# A minibinder against RNA 2',3'-cyclic phosphodiesterase

The binder covered a surface of strands and loops on the Mycoplasmatota RNA 2',3'-cyclic phosphodiesterase, where aromatic side chains lay among arginines. All structures and outcomes here were computed, and none was tested experimentally.

Target: MRLFIGVELAEDVKSILENYQNTLKQESYRGNYSRKENLHLTLFFIGETSADDLSLWEGIISDVAKRTSTFALELAGVNSFVRNRRHIVYVEVKKHKELLNLWDTLIKEINKRGINSQVGEYTSHITLAREAEFNKSFDEIKKGFVNLKLTSPVQDIILFESTRINGVLTYLPLKKEKLKLGE

Starting binder, 65 residues: MTKEEKKLKKAEEVLKKHPELVEYVESFEDLKDDVYMNPSLSQNELLILLDYIDEMIEKEKREKR

This is the structural model for those sequences.
Amino acid sequence: MRLFIGVELAEDVKSILENYQNTLKQESYRGNYSRKENLHLTLFFIGETSADDLSLWEGIISDVAKRTSTFALELAGVNSFVRNRRHIVYVEVKKHKELLNLWDTLIKEINKRGINSQVGEYTSHITLAREAEFNKSFDEIKKGFVNLKLTSPVQDIILFESTRINGVLTYLPLKKEKLKLGE
Amino acid sequence: MTKEEKKLKKAEEVLKKHPELVEYVESFEDLKDDVYMNPSLSQNELLILLDYIDEMIEKEKREKR
């Protein structure tokens, strides 16, 4: 099983991001656009895991949830980085203290179980498209996006399976753990 | 050193720092999805791995024909 830990976006936020994807598609002649249901924020990539280890990871996210209060993600603008004219297009997520605290808490709980976690900075973004190619420069395309003050509530930490169902990339929520209400 | 050998060497250096990506790779398409997923990769690390993976996917397609 290929696992990761993440948070889901509010449904109205996913609809707004899908509209961003539709605008990007009008300017592109190819690209692999994330399905609306796959729009998310990853906190930690676990990788290949046996079914026997599911309870370990469920316990980790349960303990994180007990220590973390709900908050809101602040979504910023649309940006990309390019590889051989192919863009990875994403929504920037503000690294506010609440998001960084959630990530730090998760890393600490993982480390308590003797699992080697990645050392380094947390890179957070919501992927809209992979390998998109555009008819004009992305600097011009990016100007067409309104910088909306868009927020999405974070109410759960989720253990996902990344799998393919009939060739379609699918992220299945295996376990959701509710965060604490406000402190 | 060939262009392909340079890509492999760069990718090996990145993969040493990210053991979660190599331990259970069943296909290069799955590895590509995992690389896009992993928030611990820097932009440069992501680009290095994607260049390598794309070459390996293309190589596999040629060998299967």

Each step changed the best design so far and was compared with it.

## The binder's loops

The first step, E20L, left predicted binding about the same and was not kept. In a binder loop, E20 had packed on target F45 and hydrogen-bonded to Q118. Leucine, which has no polar tip, touched F44 instead, apparently an even trade.

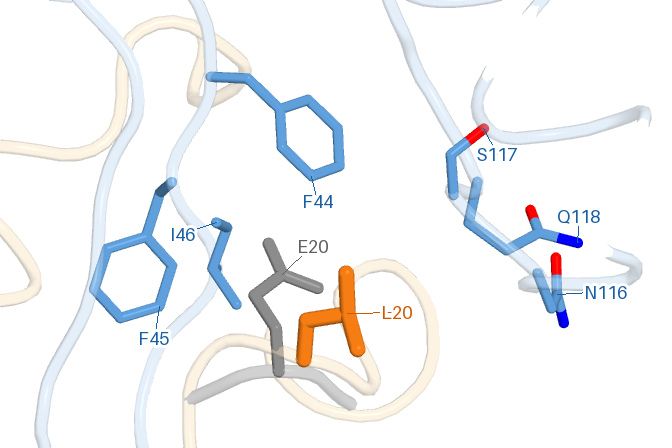
E20L near target F44, F45 and Q118, with the old side chain gray, the new one orange and target residues blue. The close-ups each come from a single predicted structure, whose polar contacts are dashed; the discussion ignores those that don't recur across predictions.

The S40L, L47A variant showed better predicted binding and became the best design so far. Loop residue S40 had hydrogen-bonded to target Q118, whereas leucine spread across Q118, V119, G120 and Y122. In helix 3, A47 retained leucine's contacts with target F81 and R83. The broader nonpolar packing at 40 plausibly helped, though neither change was tested alone.

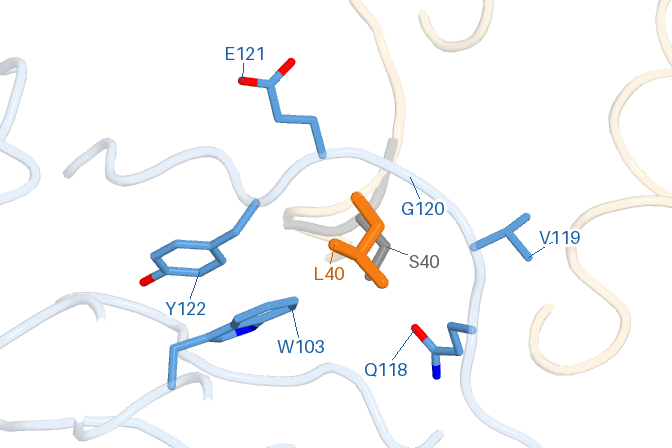
S40L beside target Q118, V119, G120 and Y122.

Together, H18W and L40I greatly hindered modelled binding and were dropped. Binder position 18 shifted from target V119 to Q118, and I40 lost V119 and G120. Isoleucine branches nearer the backbone than leucine and may have fitted less well, but the bulky tryptophan could share the blame.

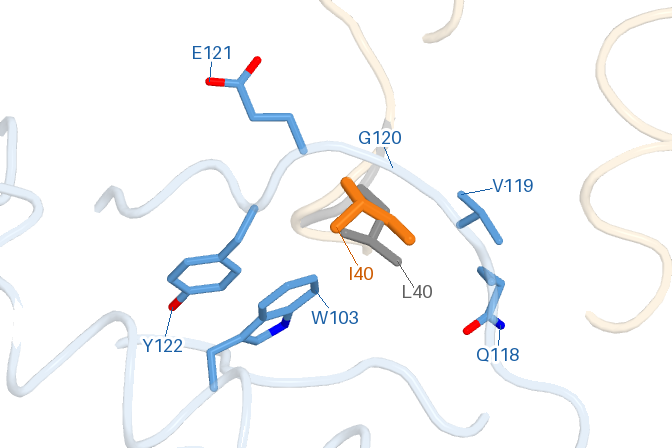
L40I beside target Q118, V119, G120 and Y122.

## Helix 2 and its neighbors

The way I see it, M37I was a predicted gain for binding, and it was carried forward. At the end of helix 2, isoleucine kept methionine's packing on target F4, T42, F45 and Y171, lost H40, and gained a backbone hydrogen bond to T42. The shorter side chain may have let the backbone settle into place.

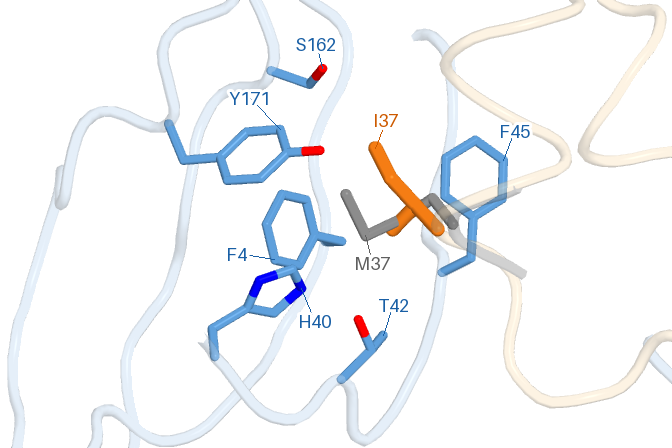
M37I among target F4, H40, T42, F45 and Y171.

Following Y36L and L46G, the complex showed severely impaired predicted binding, and both were discarded. L36 still packed on target I88 and R130 but lacked tyrosine's hydrogen bond to E131. In helix 3, G46 gave up leucine's contact with I88. Thinner packing around I88, or glycine's tendency to loosen helices, could have been responsible.

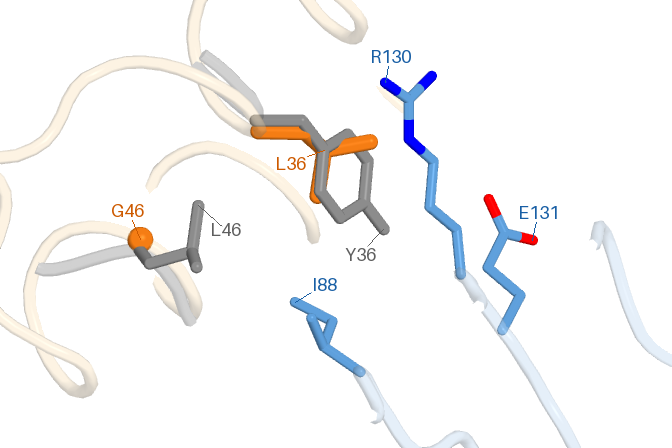
Y36L and L46G near target I88, R130 and E131.

The N38Q variant showed essentially unchanged predicted binding and was not kept. The longer amide, just past helix 2, stayed on target F45 and reached Q118 with a hydrogen bond. Meanwhile binder Y36 lost its bond to E131, perhaps cancelling the benefit.

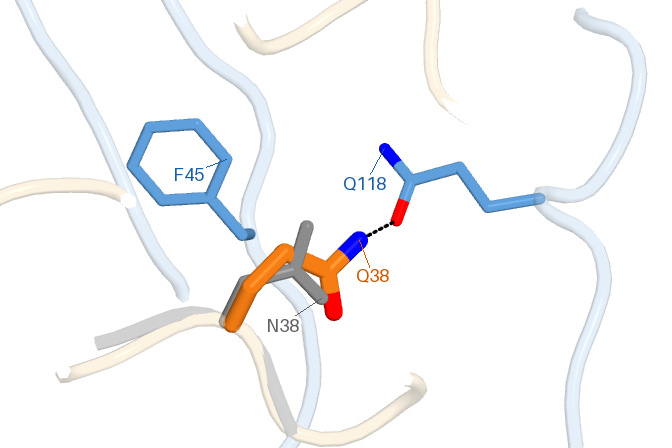
N38Q beside target F45 and Q118.

Combining E20D, E23D and L50R greatly hindered predicted binding, so none survived. E20 had packed on target F45 and Q118, E23 had grazed E48, and L50 in helix 3 had rested on R83. The variant could not be placed reliably, leaving its contacts unknown. Repulsion between the new arginine and R83 was one possible cause.

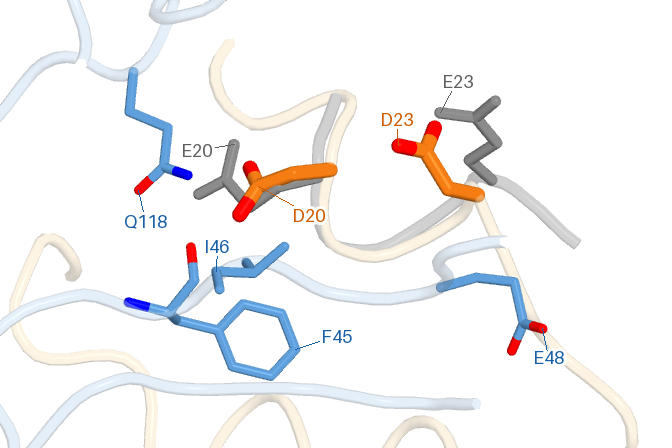
E20D and E23D near target F45, E48 and Q118, with the variant laid onto the earlier design's pose.

I read D34S, I37E and N38Q together as a predicted gain for binding, and all were carried forward. E37 still packed on target F4 and F45, but now hydrogen-bonded to H40, T42 and Y171 and formed a salt bridge with R130. S34 stayed on F45 while giving up aspartate's bridge to R2, and Q38 again reached Q118. Since N38Q alone had been neutral, I suspect the glutamate, whose charge found polar partners that isoleucine's side chain could not use. This step did not isolate it, however.

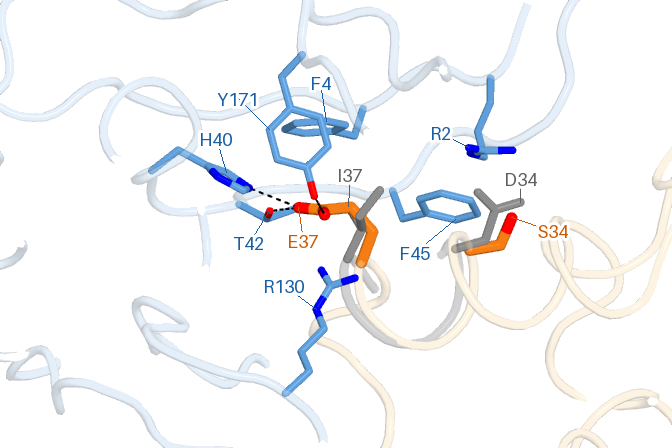
I37E and D34S among target R2, F4, H40, T42, F45, R130 and Y171.

## Loop contacts and charged edges

Following L40E, the complex showed sharply impaired predicted binding, so leucine stayed. Glutamate touched target V119 and G120 but lost Q118 and Y122, and binder E20 and Q38 also let go of Q118. This lone change suggested that a charge suited the patch poorly and that L40 supported its neighbors' contacts.

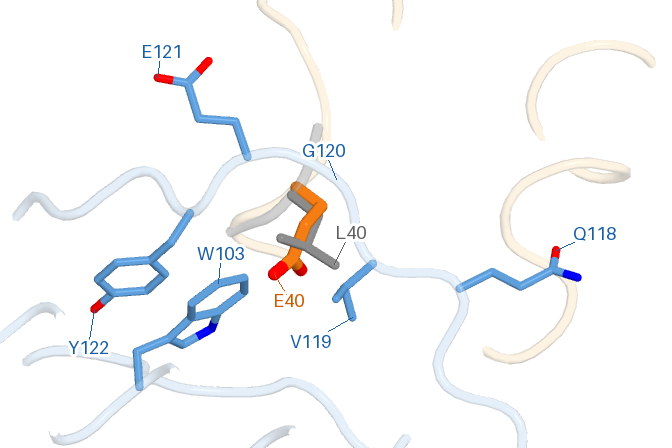
L40E beside target Q118, V119, G120 and Y122.

The Y24G variant showed much the same predicted binding and was set aside. The loop tyrosine had packed on target E48, which glycine only brushed. Removing a whole ring with so little effect implied that this contact mattered little.

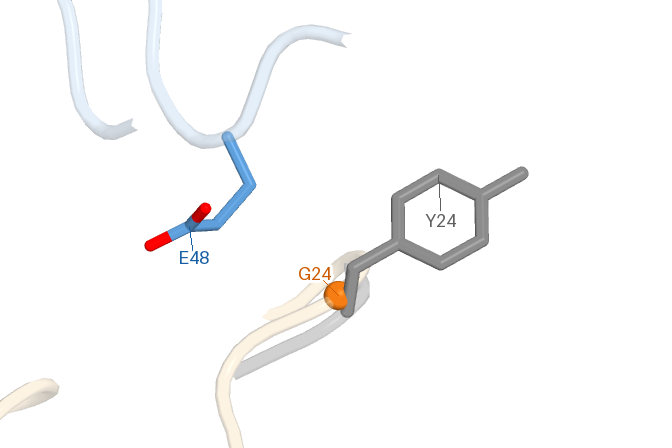
Y24G near target E48.

For this binder, H18F, E23K and E29R were together binding-neutral in the model and were not adopted. Positions 18 and 23 remained at the fringes of target V119 and E48. R29, in helix 2, made a new contact with target R164, but their like charges may have offset any packing benefit.

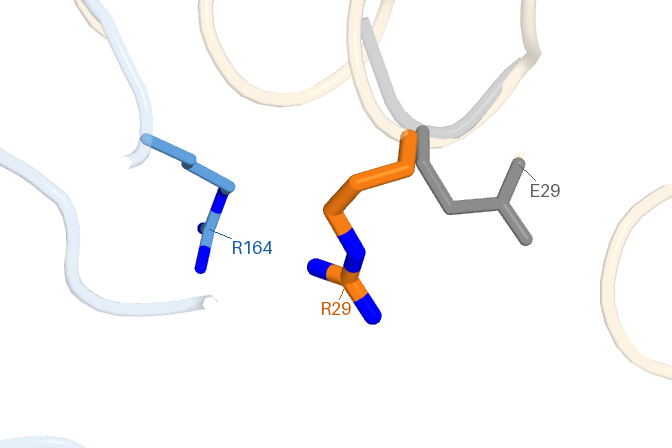
E29R near target R164.

To my eye, E20D, K32E and D33N amounted to a predicted loss for binding, and they were dropped. The shorter D20 kept target Q118 but lost F45. In helix 2, K32's salt bridge with target E131 became a meeting of negative charges. N33 traded aspartate's bridges to R2 and R164 for a hydrogen bond to R130 and packing on L169. Poorer charge pairing seemed the likeliest explanation.

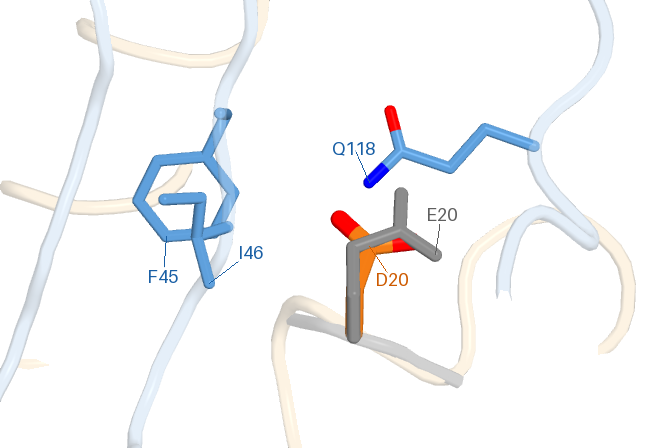
E20D near target F45, I46 and Q118.

## The loop before helix 3 and nearby sites

With E23L, L40E and Q43N, the complex showed heavily impaired predicted binding, and none was retained. L23 remained marginal to target E48, and N43, in helix 3, still packed on F81. E40 lost V119 and Y122, while binder E20 and Q38 again released Q118. Given its effect alone, L40E could account for the result.

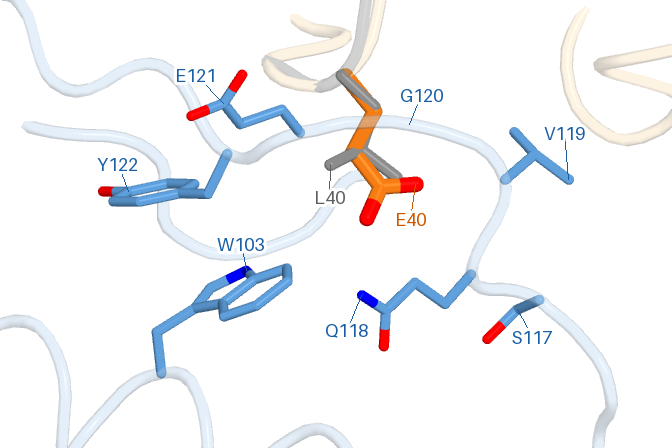
L40E near target Q118, V119, G120 and Y122.

The E23I, D33E, L40W variant showed far poorer predicted binding and was discarded. I23 hardly met target E48, and E33 swapped the salt bridges with R2 and R164 for one with R130. W40 reached target W103 and E121 but left Q118, as did binder E20 and Q38. The large ring may have displaced the loop, though D33E could also have contributed.

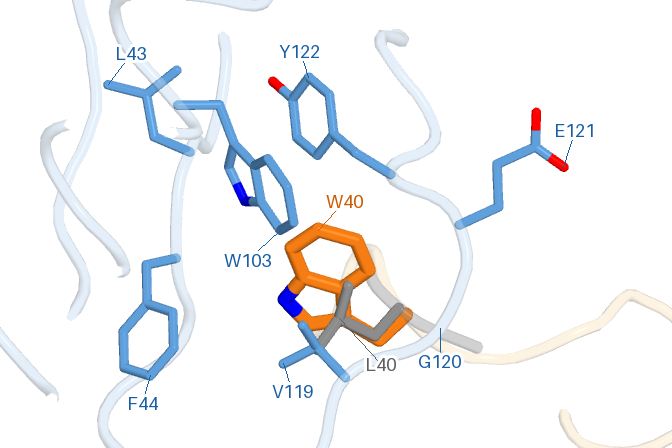
L40W among target W103, V119, G120, E121 and Y122.

On its own, Q43E was binding-neutral in the prediction and was not kept. Glutamate packed on target F81 as glutamine had, suggesting that their shared shape mattered more than charge.

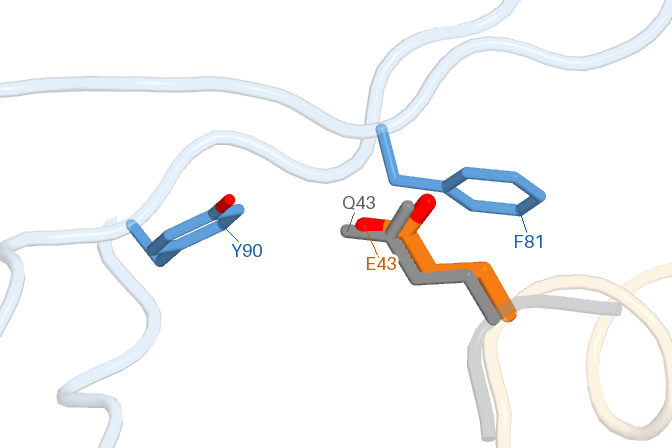
Q43E near target F81 and Y90.

As I see it, K17R, P39S and D54A were a large predicted loss for binding, and all were dropped. K17, in helix 1, had only skimmed target V119. P39 had packed on T42 and Y122, with its backbone hydrogen-bonded to T123, and D54 in helix 3 had bridged to R83 and R86. No dependable pose emerged, so the cause stayed uncertain. Losing proline's rigidity or aspartate's charge could each have mattered.

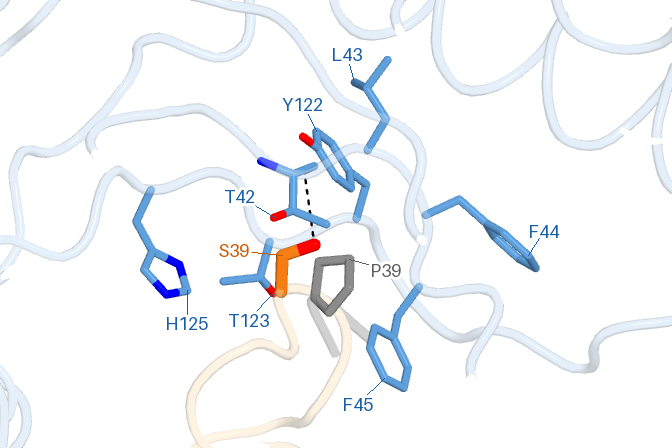
P39S near target T42, Y122 and T123.

Following E23K, the complex showed little change in predicted binding, so glutamate stayed. Either side chain only grazed target E48, probably too loosely for the reversed charge to count.

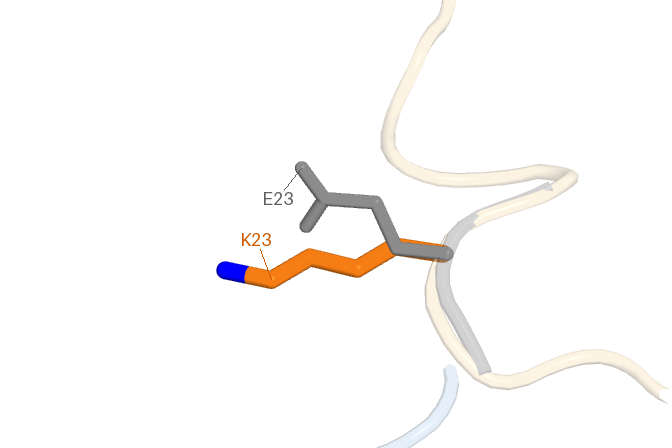
E23K, with no target residue close enough to be drawn.

## The interface as a whole

The overall best design carried D34S, I37E (by way of M37I), N38Q, S40L and L47A. It had a confidently modelled interface and far better predicted binding than the start.

Final binder: MTKEEKKLKKAEEVLKKHPELVEYVESFEDLKDSVYEQPLLSQNELAILLDYIDEMIEKEKREKR

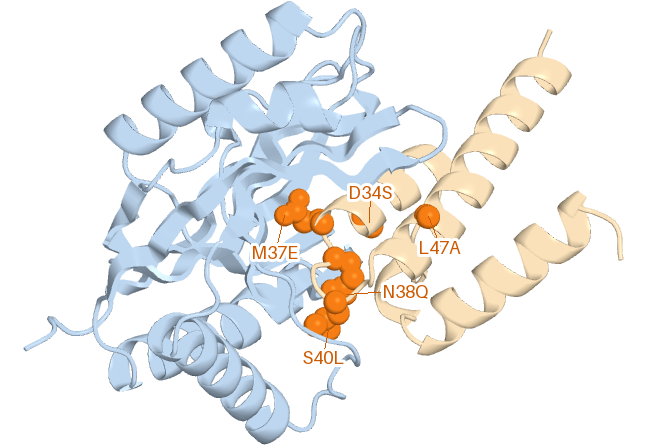
The final complex, with the target pale blue, the binder pale orange and side chains that differ from the start as orange spheres.

The predictions favored an interface centered on binder positions 36 to 40. At 40, they favored medium-sized, nonpolar leucine against target Q118, V119, G120 and Y122. Glutamate there was harmful, and variants carrying isoleucine or tryptophan also fared badly. At 37, isoleucine beat methionine, but the best design used glutamate to pair with target H40, T42, R130 and Y171.

On evidence from combined changes only, the predictions also favored keeping P39 against target T42 and Y122, and the large side chains of Y36 and L46 against I88. The same went for complementary charges: binder K32 facing target E131, D33 facing R2 and R164, and D54 facing R83 and R86. Glycine in helix 3 and like charges at 32 or 50 looked best avoided, while binder positions 23, 24 and 43 tolerated the single changes tried.